User: The target is a Roadblock/LAMTOR2 domain-containing protein from Thalassiosirophycidae, and the binder is a nanobody.

Target sequence: MNAATEVDTAVDPAVTAVASSSTPPTNAELEDTVKRITSHKGVEGVIVMDRRGAVLKSTLSDDQTRAHAGVLADLTARAAQIAQLLNPEDELTYLRMYSKQREVMISPDKDYLLVVMQNSSPSGSGS

Starting nanobody: QVQLQESGGGLVQAGGSLRLSCAKSGRTFSLFVVGWFRQAPGKEREFVAAIGLFSGRTNYADSVKGRFTILRDKGMNTAYLQMNSLEPEDTAVYYCAASLLPHPGGGGYDFWGQGTQVTVSS

Predicted starting complex, target first:
């Protein structure tokens, strides 16, 4: 069923306008999201960016944000490619990287990425 | 911002069944966990069940195991709670809650619904 994707530019403009380009998150929505996430124990950083690494909001310093954004966007693009190798209709929904010192979680939205950096030793909860 | 709204509550006889749904409106990033909580009059709010929306992993309070089932609604990025073999002790306001993180831990859930009343008569 690939005919619809190959003719998406010829399809009803209203459908296209709803899905792809209409509204980035507002600044208020971004601030609320970041505030809720930073209230979680162990959260050390939050970045919201587009799929190419252009930053909309970050809790990190400008230098750290710049160092992370492009690399994490590239990582996410490669992970999404891997998901589609097994099934072209598949879609990356969530990426999690655990290292000795921290966890990086990347939650792709349609056009945006939510990146959360957490301490890998949050106090004692087992889950 | 995101609003959660429960539905499906009501009055039911002991031994009966209800299905609670959690509707999401507003824009947000994908939810990772949906949980159900309940609060009876004069008591503290208590955990009932939770499900990871991507993993499918479930967790239940001991008091509802075997009677309640939490199920994903992948298309709506939410969950619903099937409650069977209801007992008068299940009478409470039931709340859905959701998290943007896979481990809602000490930070808790990010969004809460307004609640729906479930009343189980003997």
């Amino acid at each position: 069923m690939n005919a619809a994707t190959e003719v998406d530019t010829a399809v009803d403009p209203a459908v296209t306008a709803v899905a792809s380009s209409s509204t980035p998150p507002t600044n208020a929505e971004l601030e609320d999201t970041v505030k809720r996430i930073t209230s979680h124990k162990g959260v050390e950083g939050v970045i919201v960016m587009d799929r190419r690494g252009a930053v909309l909001k970050s809790t990190l310093s400008d230098d750290q944000t710049r160092a992370h954004a492009g690399v994490l966007a590239d990582l996410t693009a490669r992970a999404a490619q891997i998901a589609q190798l097994l099934n072209p209709e598949d879609e990356l929904t969530y990426l999690r990287m655990y290292s000795k010192q921290r966890e990086v979680m990347i939650s792709p939205d349609k056009d945006y990425l939510l990146v959360v950096m957490q301490n890998s030793s949050p106090s004692g909860s087992g889950s | 911002q995101v609003q959660l709204q429960e539905s499906g509550g009501g009055l039911v006889q002991a031994g009966g069944s209800l299905r609670l749904s959690c509707a999401k409106s507003g824009r947000t990033f994908s939810l990772f966990v949906v949980g159900w909580f309940r609060q009876a009059p004069g008591k503290e709010r208590e955990f009932v069940a939770a499900i990871g929306l991507f993993s499918g992993r479930t967790n239940y309070a001991d008091s509802v195991k075997g009677r309640f089932t939490i199920l994903r609604d992948k298309g709506m990025n939410t969950a619903y709670l099937q409650m069977n073999s209801l007992e008068p002790e299940d009478t409470a306001v039931y709340y859905c809650a959701a998290s943007l993180l896979p481990h809602p831990g000490g930070g808790g859930y990010d969004f809460w619904g307004q609640g729906t009343q479930v009343t189980v008569s003997s």

How does this design sit?

Model: The structures and binding changes here are computed, not measured. Numbering is sequential along each chain. The binder's CDR1 sets Phe29 against target Thr33, Val48, Asp109, Tyr112 and Leu114, while CDR2's Phe54 meets target Thr93. In CDR3, Leu100 and Leu101 cover a largely hydrophobic patch around target Ile37, and Asp110 and Phe111 lie by target Arg36.

User: In CDR1, Ser30 grazes target Ser107 and Pro108, and Phe32 rests on target Tyr94 and Ser107. How does Ser30Phe with Phe32Leu rank against the start, our reference?

Model: The reference is predicted to bind more strongly. The variant has no reliable placement, and either substitution could be responsible.

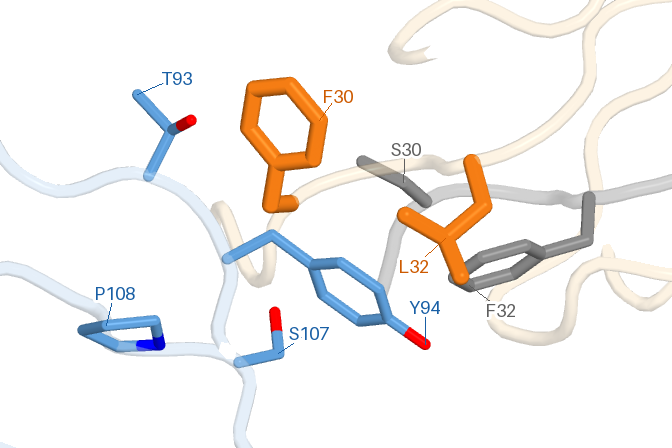
Ser30Phe and Phe32Leu near target Thr93, Tyr94, Ser107 and Pro108, with old side chains gray, new ones orange and target residues blue. Only one of the repeated predictions is pictured each time, with dashes for its possible hydrogen bonds; the text follows the consensus of the predictions, so the two can differ.

User: Does Ser30Ile alone, beside target Ser107 and Pro108, improve binding?

Model: No, predicted binding worsens, and the pose is uncertain. A hydrophobic side chain may be a poor partner for the polar groups there.

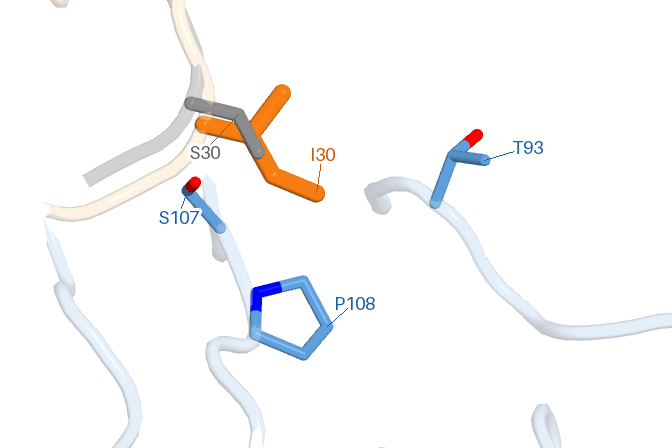
Ser30Ile near target Thr93, Ser107 and Pro108.

User: CDR3's Phe111 leans on target Arg36. If we make Phe111Leu, do we lose affinity?

Model: Yes, predicted affinity falls sharply, with no clear pose. An aromatic face can attract arginine's positive charge, which leucine probably cannot replace.

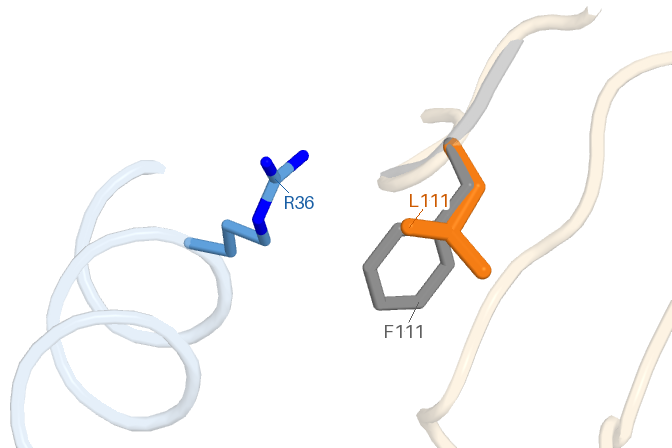
Phe111Leu, laid onto the reference pose, beside target Arg36.

User: CDR3's Leu101 contacts target Ile37, His40, Met105 and Val116. How does Leu101Pro rank, combined with Ser30Ile by target Ser107 and Pro108?

Model: The reference is predicted to bind far more strongly, and the variant's position is unresolved. Ser30Ile is already unfavorable alone. Proline probably adds to the damage by shortening a hydrophobic anchor and constraining the loop.

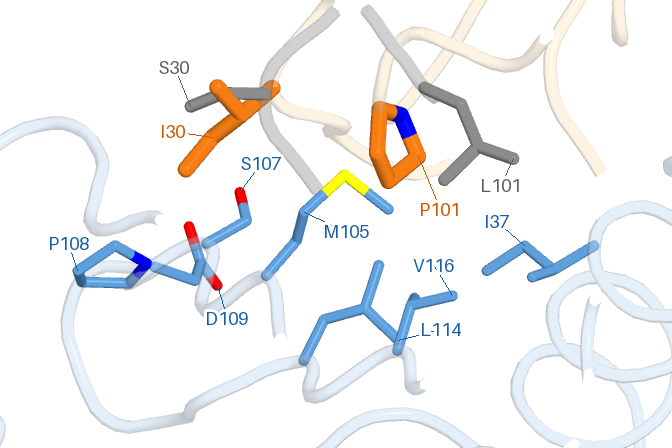
Leu101Pro and Ser30Ile, laid onto the reference pose, near target Ile37, Met105, Pro108 and Val116.

User: Does Phe32Ile, replacing the ring against target Tyr94 and Ser107, improve binding?

Model: Yes, in the prediction, and this variant becomes the reference. Ile32 keeps target Tyr94 but leaves Ser107, the pose shifts, and binder Pro102 gains contact with target Arg96. The smaller side chain may let the loops settle more snugly.

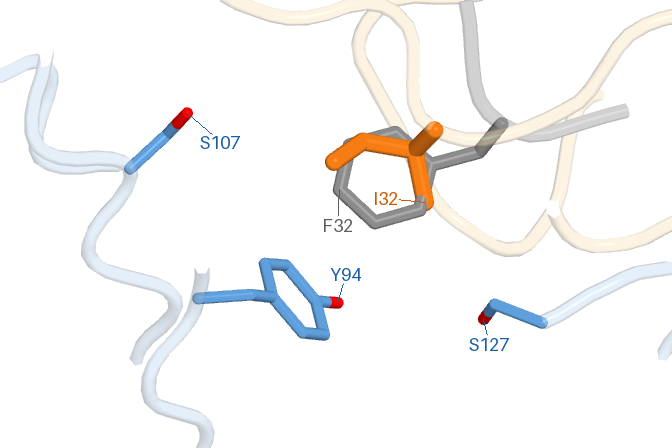
Phe32Ile near target Tyr94, Ser107 and Ser127.

User: CDR2's Gly52 has no consistent target contact. Does Gly52Lys cost affinity?

Model: No, predicted affinity holds about level. The pose moves, but the lysine finds no lasting partner either, so the reference stays.

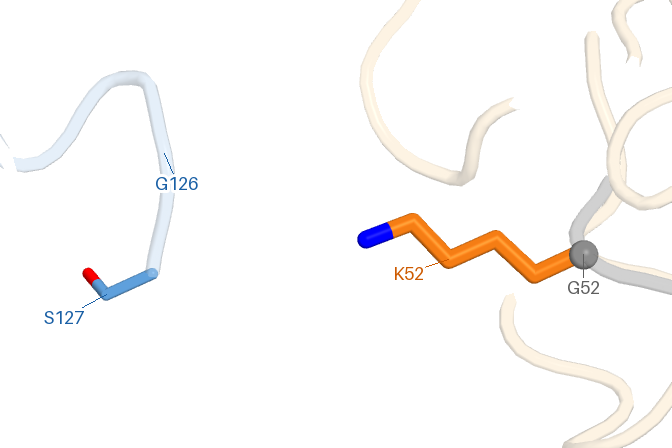
Gly52Lys near target Gly126 and Ser127.

User: CDR3's Asp110 lies against target Arg36 and His40, hydrogen-bonding to Arg36 through backbone and also to His40. Phe111 adjoins that arginine. How does Asp110Asn with Phe111Ile rank?

Model: The reference is far stronger in the prediction, and the variant lacks a dependable pose. Losing the aromatic ring could be enough, as with Phe111Leu, so the value of aspartate's charge remains unknown.

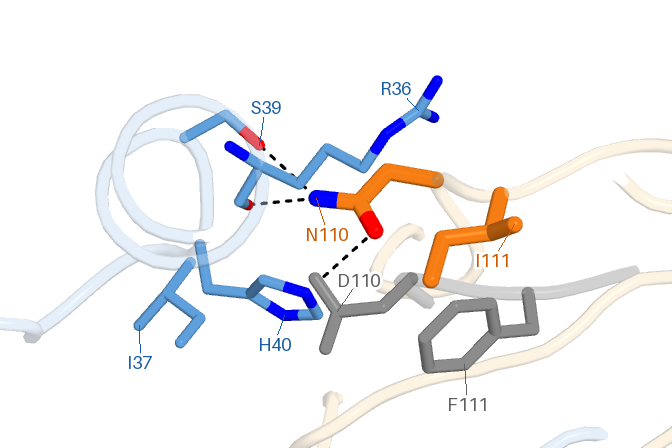
Asp110Asn and Phe111Ile near target Arg36, Ile37, Ser39 and His40.

User: CDR3's Ser99 only brushes target His40. Does Ser99Thr improve binding?

Model: No, predicted binding is much worse, with no settled arrangement. So light a contact doesn't explain that; the added branch may disturb the loop's shape.

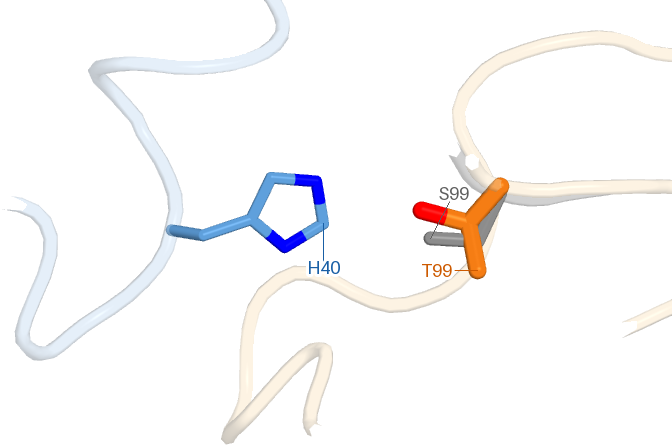
Ser99Thr beside target His40.

User: Gly107, also in CDR3, skims target His40 and Lys41. If we pair Gly107Gln with Ser99Pro, next to His40, do we lose affinity?

Model: Yes, modelled affinity drops steeply and the docking is unclear. Both substitutions restrict the backbone, which might distort CDR3, but their effects can't be separated.

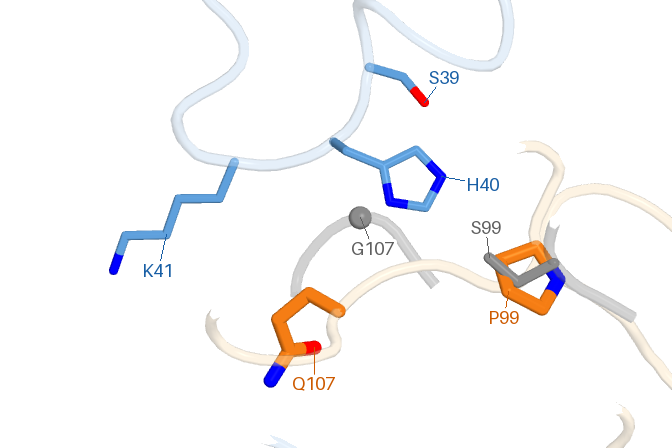
Gly107Gln and Ser99Pro, laid onto the reference pose, near target Ser39, His40 and Lys41.

User: CDR1's Gly26 makes no regular contact with the target. Which binds more strongly, Gly26Asp or the reference?

Model: The reference, by a wide predicted margin. The variant can't be placed reliably, and contacts offer no explanation. CDR1 may need a backbone bend that glycine makes easily.

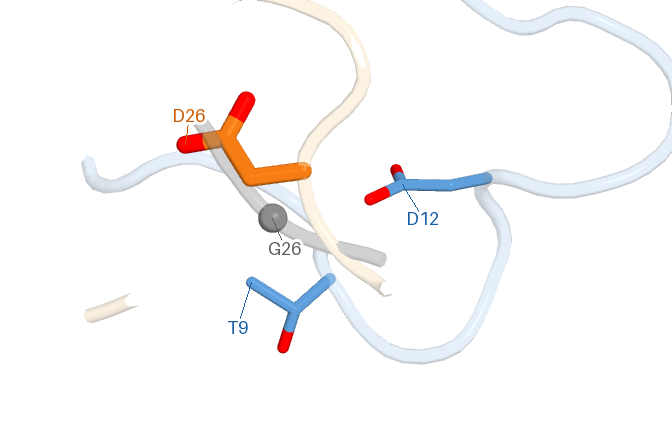
Gly26Asp, laid onto the reference pose, near target Thr9 and Asp12.

User: Does Ser30Lys, at the glancing contact with target Ser107 and Pro108, improve binding?

Model: Yes, the predicted gain is large, and this becomes the reference. Lys30 hydrogen-bonds to the backbone of target Thr93 and Pro108, and makes a backbone hydrogen bond with Asp109. Binder Phe29 gains target Leu30 while losing Asp109 and Tyr112. Lysine's long reach and charged tip probably satisfy backbone oxygens, which isoleucine and phenylalanine side chains cannot do.

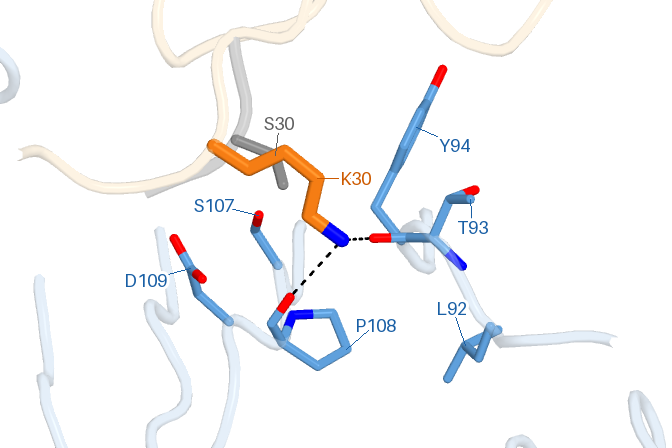
Ser30Lys among target Thr93, Tyr94, Pro108 and Asp109.

User: The binder's Ile32 sits against target Tyr94. Do we lose affinity with Ile32Val?

Model: Yes, computed affinity falls. Val32 still meets Tyr94, but the pose shifts: binder Phe29 loses target Leu30, Lys30 loses its bond to target Asp109, and Pro102 leaves target Met105. Isoleucine may be the right size to hold those neighbors in place.

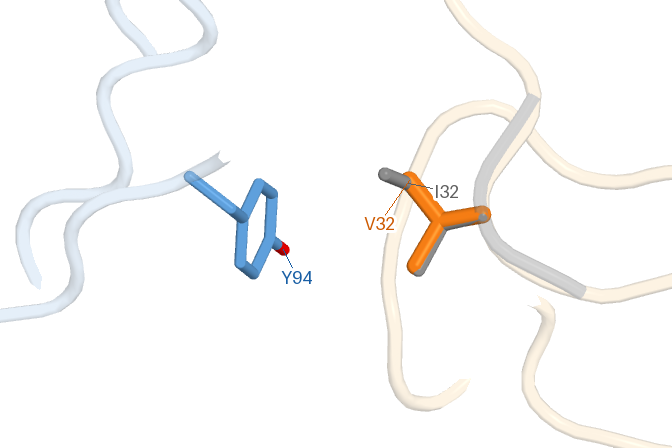
Ile32Val beside target Tyr94, with the old binder laid onto the new pose.

User: CDR2's Asn59 just reaches target Ser127. How does Asn59Gln rank against the reference?

Model: They look equivalent in the prediction, so the reference stands. Glutamine makes the same faint contact, suggesting that the target's tail contributes little here.

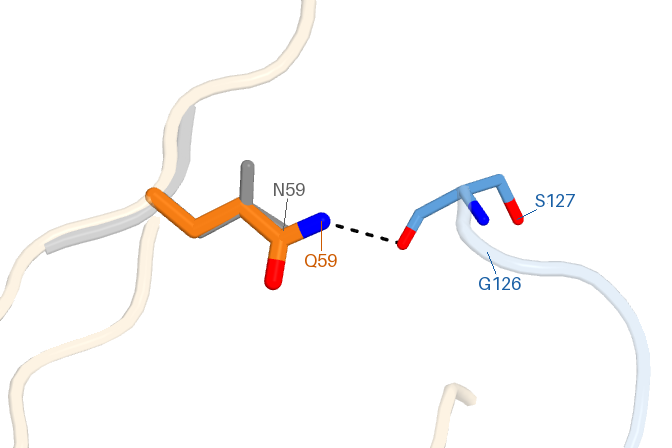
Asn59Gln near target Gly126 and Ser127.

User: CDR3's Pro104 grazes target His40, and Phe111 rests on target Arg36. Does Pro104Leu with Phe111Trp improve binding?

Model: Yes, predicted binding improves, making this the reference. Trp111 stays against Arg36, while Leu104 has no persistent target contact. Binder Phe29, Lys30 and Leu100 gain contact with target Asp109, Thr93 and Leu114, respectively; binder Phe54, Leu101 and His103 lose close contact with target Tyr94, His40 and Arg96. The broader ring may suit arginine, or removing proline may relax the loop, but neither substitution is tested alone.

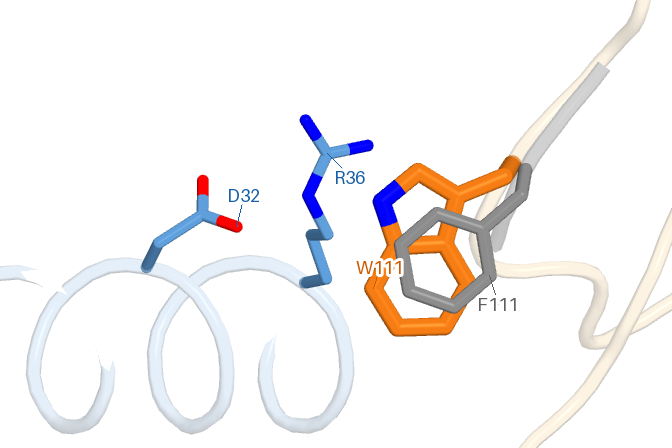
Phe111Trp near target Asp32 and Arg36.

User: CDR1's Phe29 now nestles among target Leu30, Thr33, Val48, Asp109 and Leu114. Does Phe29Arg cost affinity?

Model: Yes, a great deal of predicted affinity, and no clear pose emerges. Burying a charge in this mostly hydrophobic pocket is probably costly, even with target Asp109 nearby.

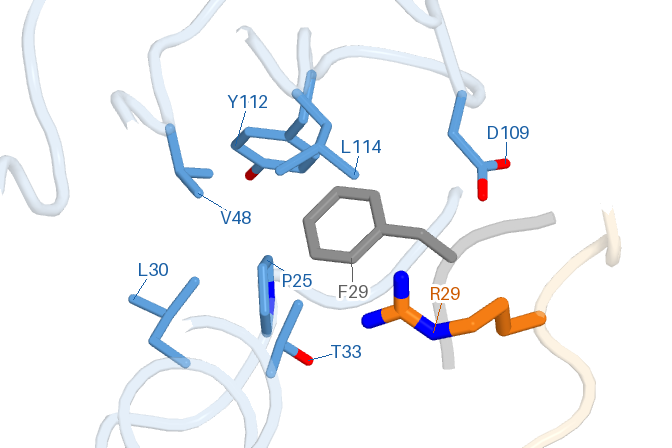
Phe29Arg, laid onto the reference pose, among target Leu30, Thr33, Val48, Asp109 and Leu114.

User: CDR2's Ser55 lightly touches target Tyr94. Which is stronger, Ser55Asn or the reference?

Model: Neither; they are predicted to be about equal, and the reference is kept. Asparagine remains just as peripheral to Tyr94.

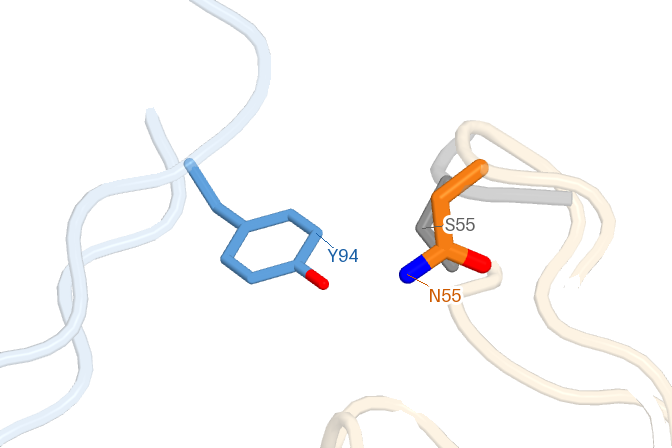
Ser55Asn beside target Tyr94.

User: Which design comes out best overall?

Model: The one carrying Ser30Lys, Phe32Ile, Pro104Leu and Phe111Trp. It has a well-defined modelled interface and is predicted to bind far more strongly than the start.

Final nanobody: QVQLQESGGGLVQAGGSLRLSCAKSGRTFKLIVVGWFRQAPGKEREFVAAIGLFSGRTNYADSVKGRFTILRDKGMNTAYLQMNSLEPEDTAVYYCAASLLPHLGGGGYDWWGQGTQVTVSS

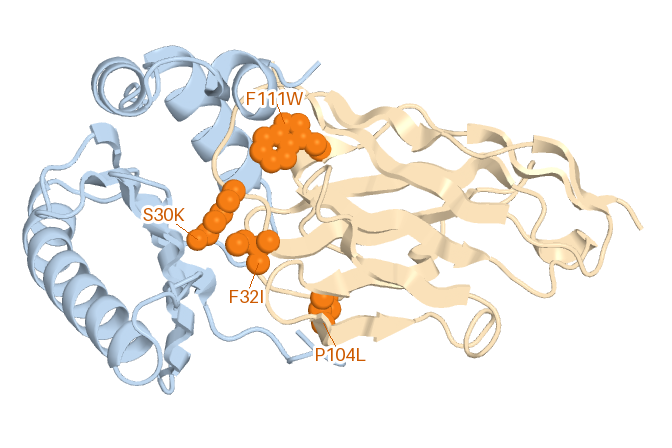
The whole final complex, with the target pale blue, the binder pale orange and side chains that differ from the start as orange spheres.

User: What does this target want from a binder?

Model: In CDR1, the predictions favor a hydrophobic ring at position 29 for the pocket around target Val48 and Leu114, lysine at 30 to bond with the backbone of target Thr93 and Pro108, and isoleucine at 32 against target Tyr94. Binder Arg27, never varied, also forms a salt bridge with target Glu29 in the final model.

In CDR3, they favor an aromatic residue at 111 against target Arg36, with Asp110 bonding to Arg36 and His40. Hydrophobic Leu100, Leu101 and Pro102 together cover target Ile37, Met105, Leu114 and Val116, though none is varied alone. The CDR2 substitutions at 52, 55 and 59 make little predicted difference.

The predictions argue against arginine at binder position 29, hydrophobic side chains at 30, shrinking 32 to valine, aliphatic residues at 111 and probably proline at 101. They also favor leaving the binder's Gly26 and Ser99 alone, since small residues that make almost no target contact may still shape the loops that do.